# An antibody Fv against a DUF3240 domain protein

The surface this antibody covers has two parts: a helix rich in glutamates, and a neighboring patch where a helix ends in a loop bearing a phenylalanine. The target is a DUF3240 domain-containing protein from Bacteroidia, possibly a single domain of it. All structures and outcomes here come from computational prediction, and real binding may differ.

Target sequence: MKLIYCTCNVSMLETLVEIIEEEKISEYQIVEQVLAKSRRSEPRLNTAVWPGYNSAVFMQVNDEEKVINFVNRIKEVNGSIFNPAELITVCVWKLDDYIFE

Starting design: VH: QVQLVQSGGEVKKPGASVKVSCKASGYTFTEHLISWVRQAPGQGLEWMGWINPYNGFPNYEQKFQGRVTMTTDTSTGTAYMELRSLTSDDTAVYYCARLDRIYRGNSYRYVMGVWGQGTTVTVSS VL: DIQLTQSPDSLAVSLGERATINCKSSQSLVSSISGNNHLAWYQQKPGQPPKLLIYWASTRASGVPDRFSGSGSGTDFTLTISSLQAEDVAVYYCQQLRSRSKTFGGGTKVDIK

Predicted starting complex, target first:
């Protein structure tokens, strides 16, 4: 069982969710607004000085092939992006325990 | 004026390779993806892939993975598509197209807003 | 993969009459986030490259005459030419923008009757 955590600018949330659905990932939670700083872009803190915000999505995935395919799709999307603010960050964790609801 | 001018038609034998060029002008070359689409005689349109001229990253349609190479030369504003191991099924007009962003709200998608004139590739024995 | 089926394969319409072209998708093209329809229409006149006509299913591209309109949602989409002109003789293609593969419909040839 893996936990996949993505963050992206709100402009990329639609694209991210479409990839999740296309890869047949059925369990995910959206945090619509998060404040963030990424290494390669300006802070998004939703202030006058640092406007904008990110979104985040958590996914619980038991199928290793889906995890690999999802990560590869995000690499492809990031390869097609010109604005660093639109880059999608992906983190993958192994879960020690998971209780389905 | 935004313009894409492609290289001239080519006749190839089976097993050969072809490299089609697409010279862009009238815009900042590194700000738009370049897509390649082919059209066999009397047939519809088939997407082959696209390339990001800013970072050189290509995205190929699965059918062409391993046979196609898309590259760019940012110093000349030129995109290239090379197709290897040609068969008669590869006889087609090959188009390059500039992708334009179309926005609705905060989100966008890519459409093929500007097309080259096409390059006819004929593969015959 | 998302497949697009256009109908009819060809049609002949008298000048000034309405032409109707259908595009059916094997999967919904509606975004669950935005509600937008990820469909575009292209026109290809004889001997020419394709030209973008419609995007977001119903939005005309710049310079496209008002007689062209797009409608539909989900899996069923329509391109309408309200009063056919001689210059509208072409093949029309729908394209889905939802999935990784950028698939096109098979095309609908429009001729003058």

Numbering runs sequentially along each chain rather than following an antibody scheme. Binder residues are marked heavy or light, and all others belong to the target. At the outset, the light chain and heavy CDR3 face the acidic helix at Glu14, Glu18, Glu21 and Glu22, while heavy CDR1 and CDR2 cover Gly79 to Phe82. Each step applies one or more mutations to the working design, the best one so far.

## The CDR3 loops and their neighbors

Q: Light Ser99 only grazes Glu22. Would the light S99K variant be predicted to bind better or worse than the starting design?

A: Far worse, so the starting design stays. The model can no longer place the binder with confidence. A lysine near a glutamate looks attractive on paper, and there are no reliable contacts to explain the result.

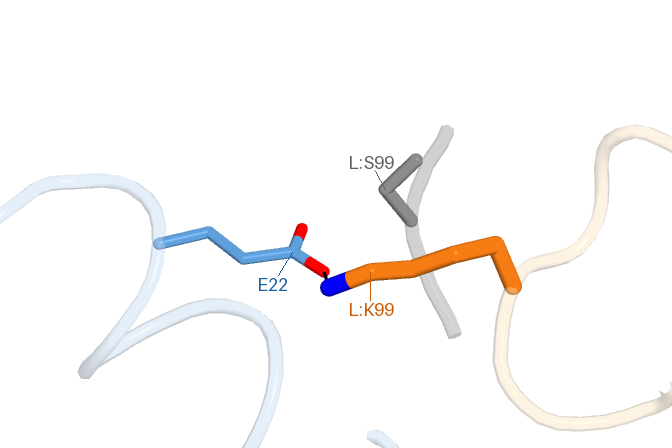
Light S99K near target Glu22, with the old side chain in gray, the new one in orange and target residues in blue. Throughout, dashed lines are the polar contacts of just the one model drawn; the text follows the consensus of the predictions, so the two can differ.

Q: Heavy Tyr108 packs against Met12 and Glu86 and hydrogen-bonds to the latter, while heavy Tyr110 bonds to the Ser80 backbone. Should heavy Y108I/Y110R bind less or more avidly?

A: More avidly, by prediction, and it becomes the working design. Heavy Ile108 rests on Ser11, heavy Arg110 keeps the backbone bond, and heavy Arg109 gains a salt bridge to Glu14. Extra positive charge may suit this acidic surface, though neither mutation is tested alone.

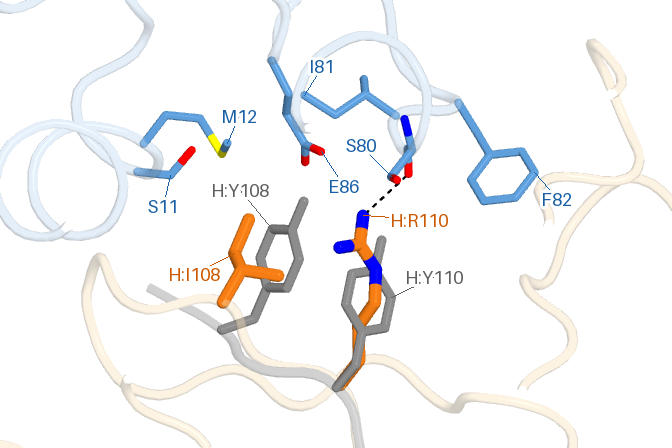
Heavy Y108I/Y110R with target Ser11, Met12, Ser80, Ile81, Phe82 and Glu86.

Q: Heavy Asn52 hydrogen-bonds to the Gly79 backbone and lies against Phe82, and light Ser34 bonds to Glu14. How does heavy N52Y with light S34R affect predicted affinity?

A: It decreases, and both mutations are dropped. Heavy Tyr52 packs along Ser80, Ile81 and Phe82, and light Arg34 against Glu14, but neither keeps its hydrogen bond. Heavy Glu31 now reaches Phe82, while heavy Leu33 and Tyr54 lose it. These larger side chains may disturb sites that suit small polar ones.

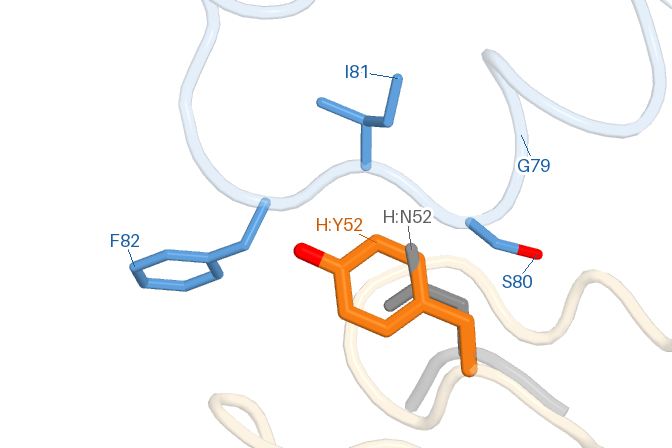
Heavy N52Y beside target Gly79, Ser80, Ile81 and Phe82.

## Contacts with the glutamates

Q: Heavy Arg101 forms a salt bridge with Glu86. What is the expected effect of heavy R101L on binding?

A: Essentially none, so the arginine stays. Heavy Leu101 makes no lasting contact with the target. The salt bridge appears dispensable, perhaps because water competes for its charges.

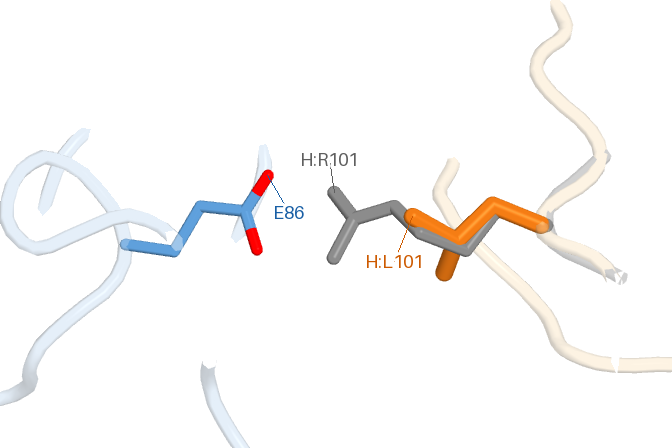
Heavy R101L and target Glu86.

Q: Light Arg98 packs against Glu18 and forms salt bridges with Glu18 and Glu21. Does light R98G give the target a stronger predicted partner?

A: No, a roughly equivalent one, and the working design is unchanged. Light Gly98 merely brushes Glu18 and Glu22. Here too, salt bridges seem to contribute less than their appearance suggests.

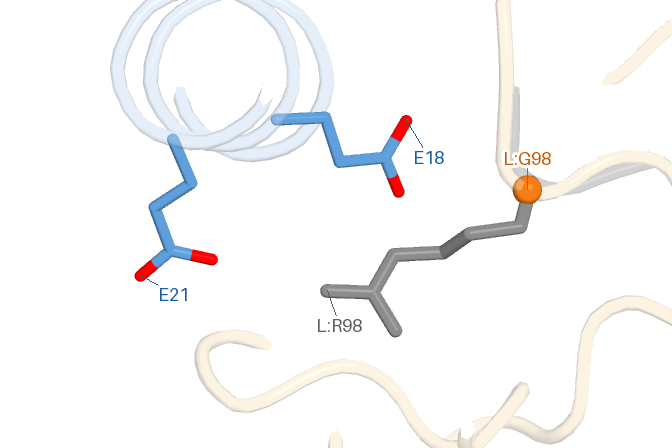
Light R98G with target Glu18 and Glu21.

Q: Heavy Glu31 skims Phe82, heavy Ile102 has no stable contact, and light Ser34 hydrogen-bonds to Glu14. Would heavy E31K/I102V with light S34T be predicted to bind better or worse?

A: Neither; it is about the same and is not adopted. The heavy positions remain marginal. Light Thr34 retains a hydroxyl and the bond to Glu14, and adds some packing there, without a net gain in this combination.

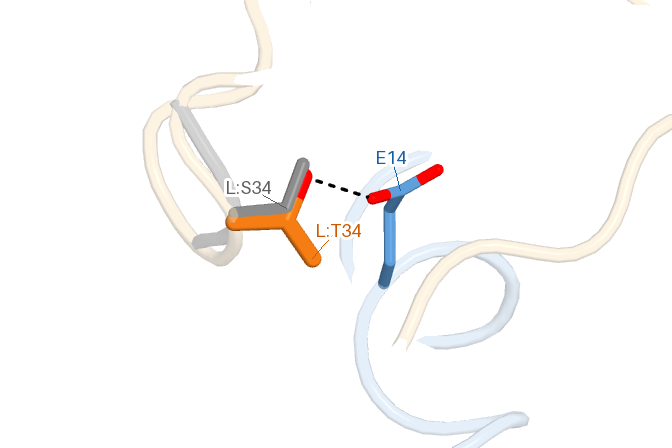
Light S34T next to target Glu14.

Q: Heavy Tyr54 packs on Phe82. Light Arg100 bonds through its backbone to Glu22, forms a salt bridge with Glu76, and lies against Arg73 despite their like charges. Should heavy Y54R with light R100H bind less or more avidly?

A: Less avidly in the model, so the pair is set aside. Heavy Arg54 still packs on Phe82 and bonds to its backbone. Light His100 bonds to Arg73 but gives up Glu22 and Glu76. Ser80 exchanges its bond with heavy Trp50 for one with heavy Arg110. Weaker anchoring at Glu76 is a plausible cause, but either mutation could be responsible.

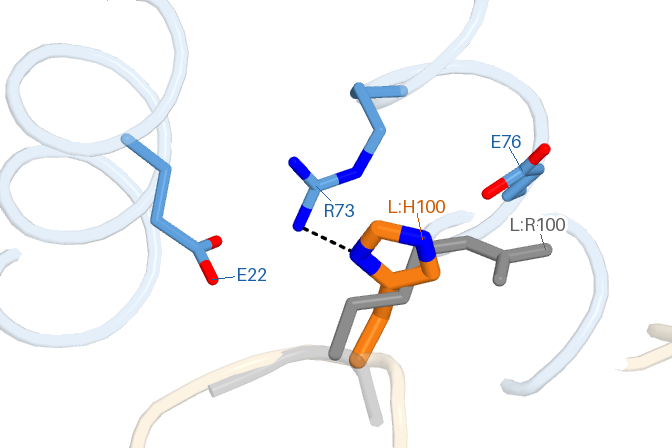
Light R100H among target Glu22, Arg73 and Glu76.

## Around Ser80 and Phe82

Q: Heavy His32 scarcely meets Phe82, whereas heavy Leu33 packs against both Ser80 and Phe82. What does heavy H32V/L33T do to predicted affinity?

A: It lowers it, and the mutations are discarded. Both new residues only graze Phe82. The neighboring contacts rearrange, with heavy Trp50 losing its bond to Ser80 and heavy Asn52 shifting its backbone bond from Gly79 to Ile81. Threonine may be too short and polar to replace leucine, although the valine could also contribute.

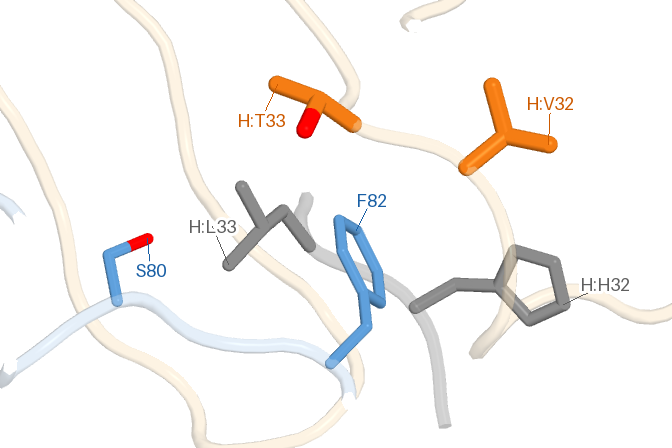
Heavy H32V/L33T with target Ser80 and Phe82.

Q: With heavy Leu33 resting on Ser80 and Phe82, what effect is expected from heavy L33F?

A: It is expected to diminish binding greatly, so leucine stays. No trustworthy bound arrangement emerges. Phenylalanine is also hydrophobic, but its broad, rigid ring may not fit this space.

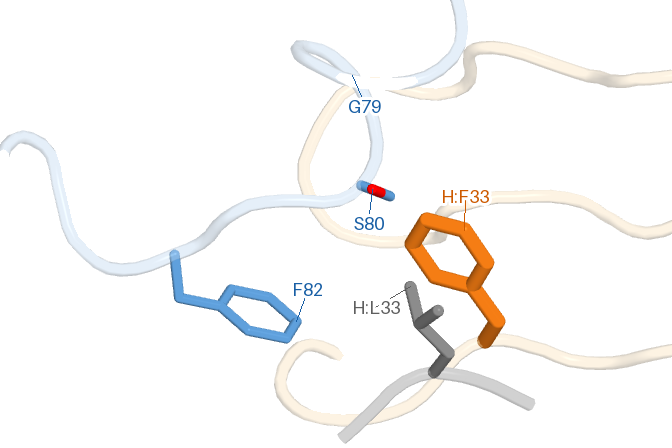
Heavy L33F near target Gly79, Ser80 and Phe82.

Q: Heavy Leu33 covers Ser80 and Phe82, and heavy Phe57 lies over Glu76 and Gly79. Does heavy L33D/F57D make a stronger predicted partner?

A: No, a much weaker one, and it is not kept. The model finds no convincing way to dock it. Both mutations replace hydrophobic packing with a carboxylate, which is probably costly to bury, especially near Glu76. Their separate effects are unknown.

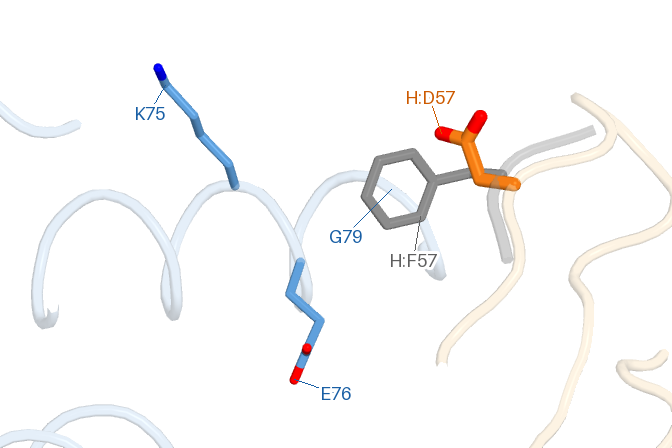
Heavy F57D with target Lys75, Glu76 and Gly79.

## The acidic helix and the edge of the loop patch

Q: Heavy Glu31 lightly touches Phe82, and light Ser31 both packs against Glu14 and hydrogen-bonds to it. Would heavy E31D with light S31V be predicted to bind better or worse?

A: Worse, and the working design stands. Heavy Asp31 stays peripheral. Light Val31 packs on Glu14, Val17 and Glu18 but cannot make the hydrogen bond, and light Arg98 trades its Glu18 salt bridge for a backbone bond. The missing hydroxyl is the likelier cause, though it is not isolated.

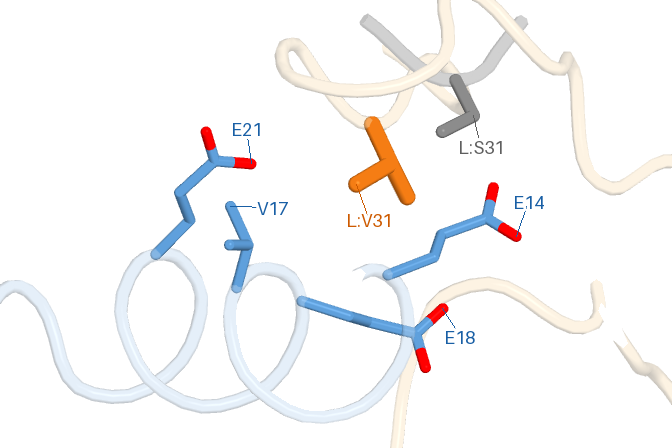
Light S31V against target Glu14, Val17, Glu18 and Glu21.

Q: Heavy Arg101 still pairs with Glu86. Should heavy R101S bind less or more avidly?

A: Less avidly, the model predicts, so it is dropped. Heavy Ser101 just brushes Phe82. Heavy Tyr103 picks up a bond to Glu86, but heavy Leu33 and Asn52 lose their packing on Phe82. Since leucine is tolerated here, the cost may lie in losing side-chain bulk that supports the neighbors, more than in losing charge.

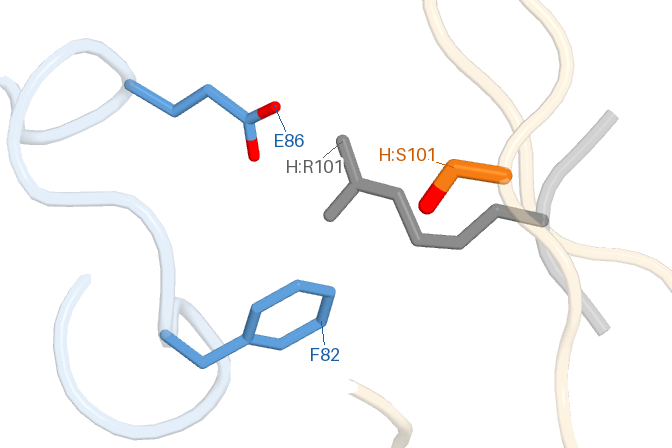
Heavy R101S with target Phe82 and Glu86.

Q: Light Ser99 makes only glancing contact with Glu22. How does light S99Y affect predicted affinity?

A: It increases, making this the new working design. Light Tyr99 packs against Glu22, while heavy Arg109 loses a bond to Thr15 and light Arg98 its salt bridge to Glu18. Given the lysine result, this site seems to favor an uncharged ring lying along the glutamate over a complementary charge.

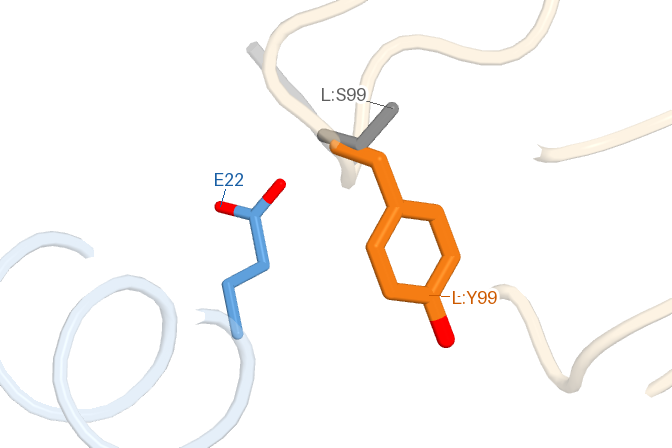
Light S99Y beside target Glu22.

Q: Heavy Glu31 sits at the fringe of Phe82. What is the expected effect of heavy E31N?

A: No appreciable effect, and it is not carried forward. Heavy Asn31 touches Phe82 just as faintly, suggesting that the charge at this position matters little.

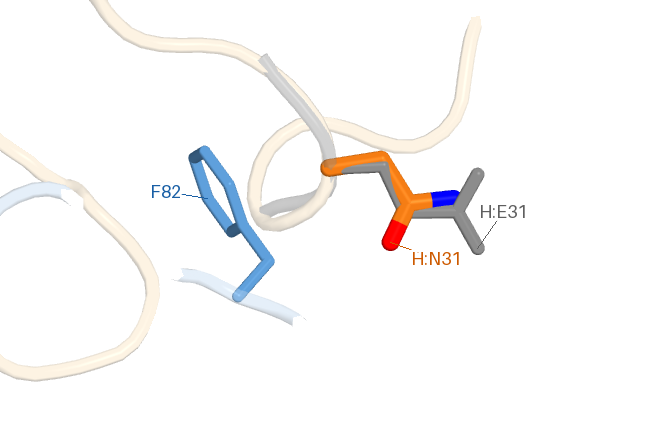
Heavy E31N near target Phe82.

## Across both patches

Q: Heavy Leu33 packs on Ser80 and Phe82, heavy Arg101 pairs with Glu86, and light Tyr99 lies on Glu22. Does heavy L33I/R101Y with light Y99W give a stronger predicted partner?

A: No, a weaker one, so all three are left behind. Heavy Ile33 keeps the leucine's partners, heavy Tyr101 only skims Ser80, Phe82 and Glu86, and light Trp99 spreads over Glu18, Glu21 and Glu22. Light Ser32 loses its bond to Glu21, but other contacts are gained. The contacts do not single out a cause.

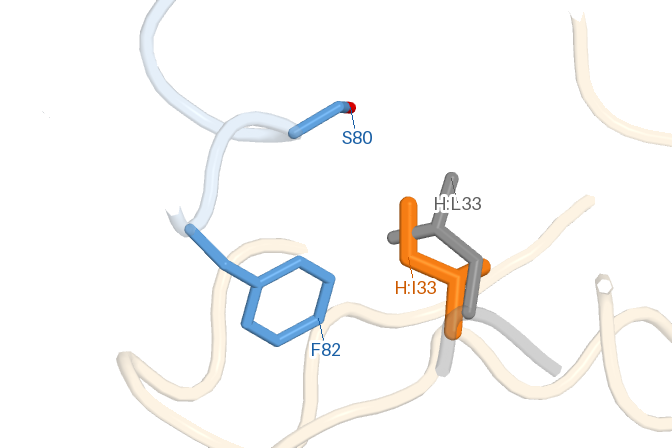
Heavy L33I with target Ser80 and Phe82.

Q: Light Arg100 has a backbone bond to Glu22, a salt bridge to Glu76, and the like-charged Arg73 alongside. Would light R100E be predicted to bind better or worse?

A: Far worse, and arginine is retained. Light Glu100 keeps the backbone bond and forms a salt bridge with Arg73, but now sits close to both Glu22 and Glu76. Heavy Trp50 also loses its bond to Ser80. Repulsion from the glutamates probably outweighs the new pairing.

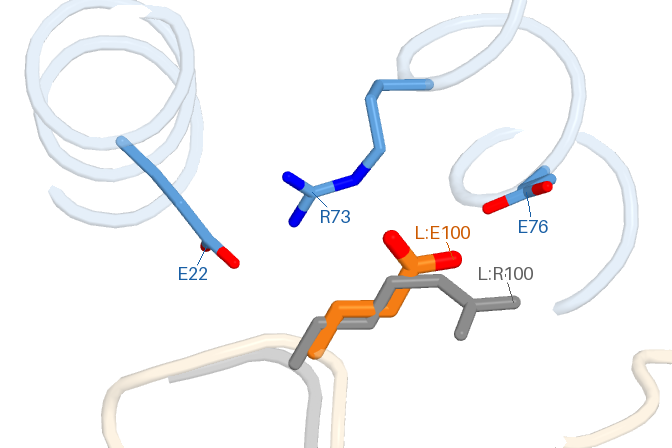
Light R100E among target Glu22, Arg73 and Glu76.

Q: Heavy Thr30 grazes Phe82, heavy Gly105 has no consistent contact, and light Ser34 hydrogen-bonds to Glu14. Should heavy T30D/G105N with light S34T bind less or more avidly?

A: More avidly, as modelled, and all three enter the working design. Light Thr34 bonds to and packs on Glu14, and heavy Ile108 gains packing on Glu86. Heavy Asp30 and Asn105 remain largely out of contact. Because light S34T also appears in a neutral step, it cannot simply take the credit; an indirect effect on loop shape is possible.

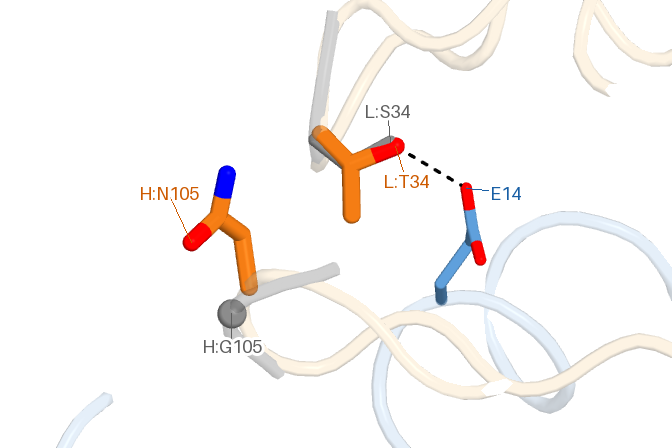
Light S34T and heavy G105N, shown with target Glu14.

Q: Heavy Leu33 continues to pack against Ser80 and Phe82. What does heavy L33V do to predicted affinity?

A: It falls sharply, and leucine stays. Heavy Val33 reaches Phe82 but not Ser80, heavy Trp50 loses its Ser80 bond, and heavy CDR3 contacts shift around Val10 and Ser11. Together with the other substitutions here, this suggests that the site needs leucine's particular length and shape.

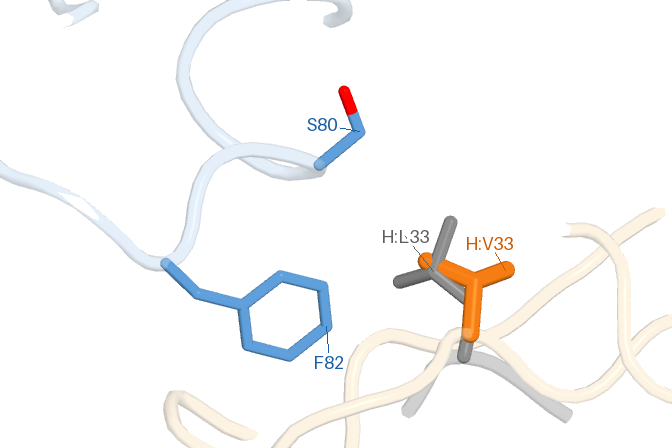
Heavy L33V with target Ser80 and Phe82.

## What this target wants from a binder

The best design carries heavy T30D/G105N/Y108I/Y110R and light S34T/S99Y. It is predicted to bind far better than the starting design, with a confidently modelled interface.

Final design: VH: QVQLVQSGGEVKKPGASVKVSCKASGYTFDEHLISWVRQAPGQGLEWMGWINPYNGFPNYEQKFQGRVTMTTDTSTGTAYMELRSLTSDDTAVYYCARLDRIYRNNSIRRVMGVWGQGTTVTVSS VL: DIQLTQSPDSLAVSLGERATINCKSSQSLVSSITGNNHLAWYQQKPGQPPKLLIYWASTRASGVPDRFSGSGSGTDFTLTISSLQAEDVAVYYCQQLRYRSKTFGGGTKVDIK

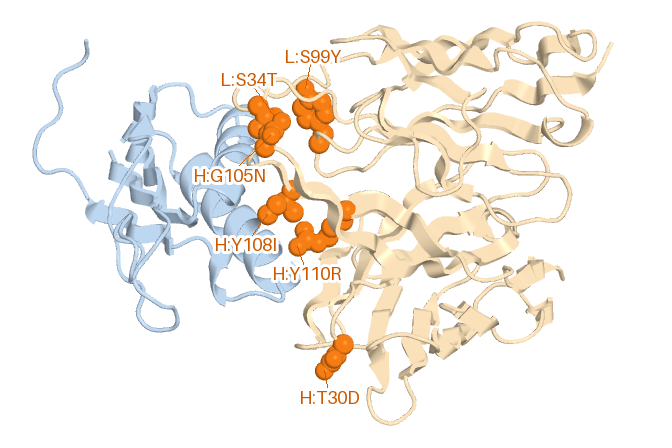
The whole final complex, with the target in pale blue, the binder in pale orange and side chains that differ from the start as orange spheres.

At Ser80 and Phe82, the predictions favor a close fit around heavy Leu33. Every variant that replaces it does worse, and phenylalanine and valine each do so alone. Heavy Trp50, Asn52 and Asn55 supply hydrogen bonds to this patch, while heavy Tyr54 and Phe57 provide aromatic packing, although their individual contributions are not isolated.

Along the acidic helix, the favored design offers Glu14 small hydroxyl side chains at light 31 and 34, lays light Tyr99 on Glu22, and pairs heavy Arg109 with Glu14 and Glu18. Heavy Ile108 and Arg110 are favored as a pair.

Charge appears to matter only in particular places. The predictions favor arginine at light 100, facing Glu76, whereas the salt bridges of light Arg98 and heavy Arg101 can each go with little change. They argue against glutamate at light 100, lysine at light 99, serine at heavy 101, and aspartates at heavy 33 and 57 together. They also favor preserving the bond from heavy Trp50 to Ser80, since each step that reports its loss weakens predicted binding.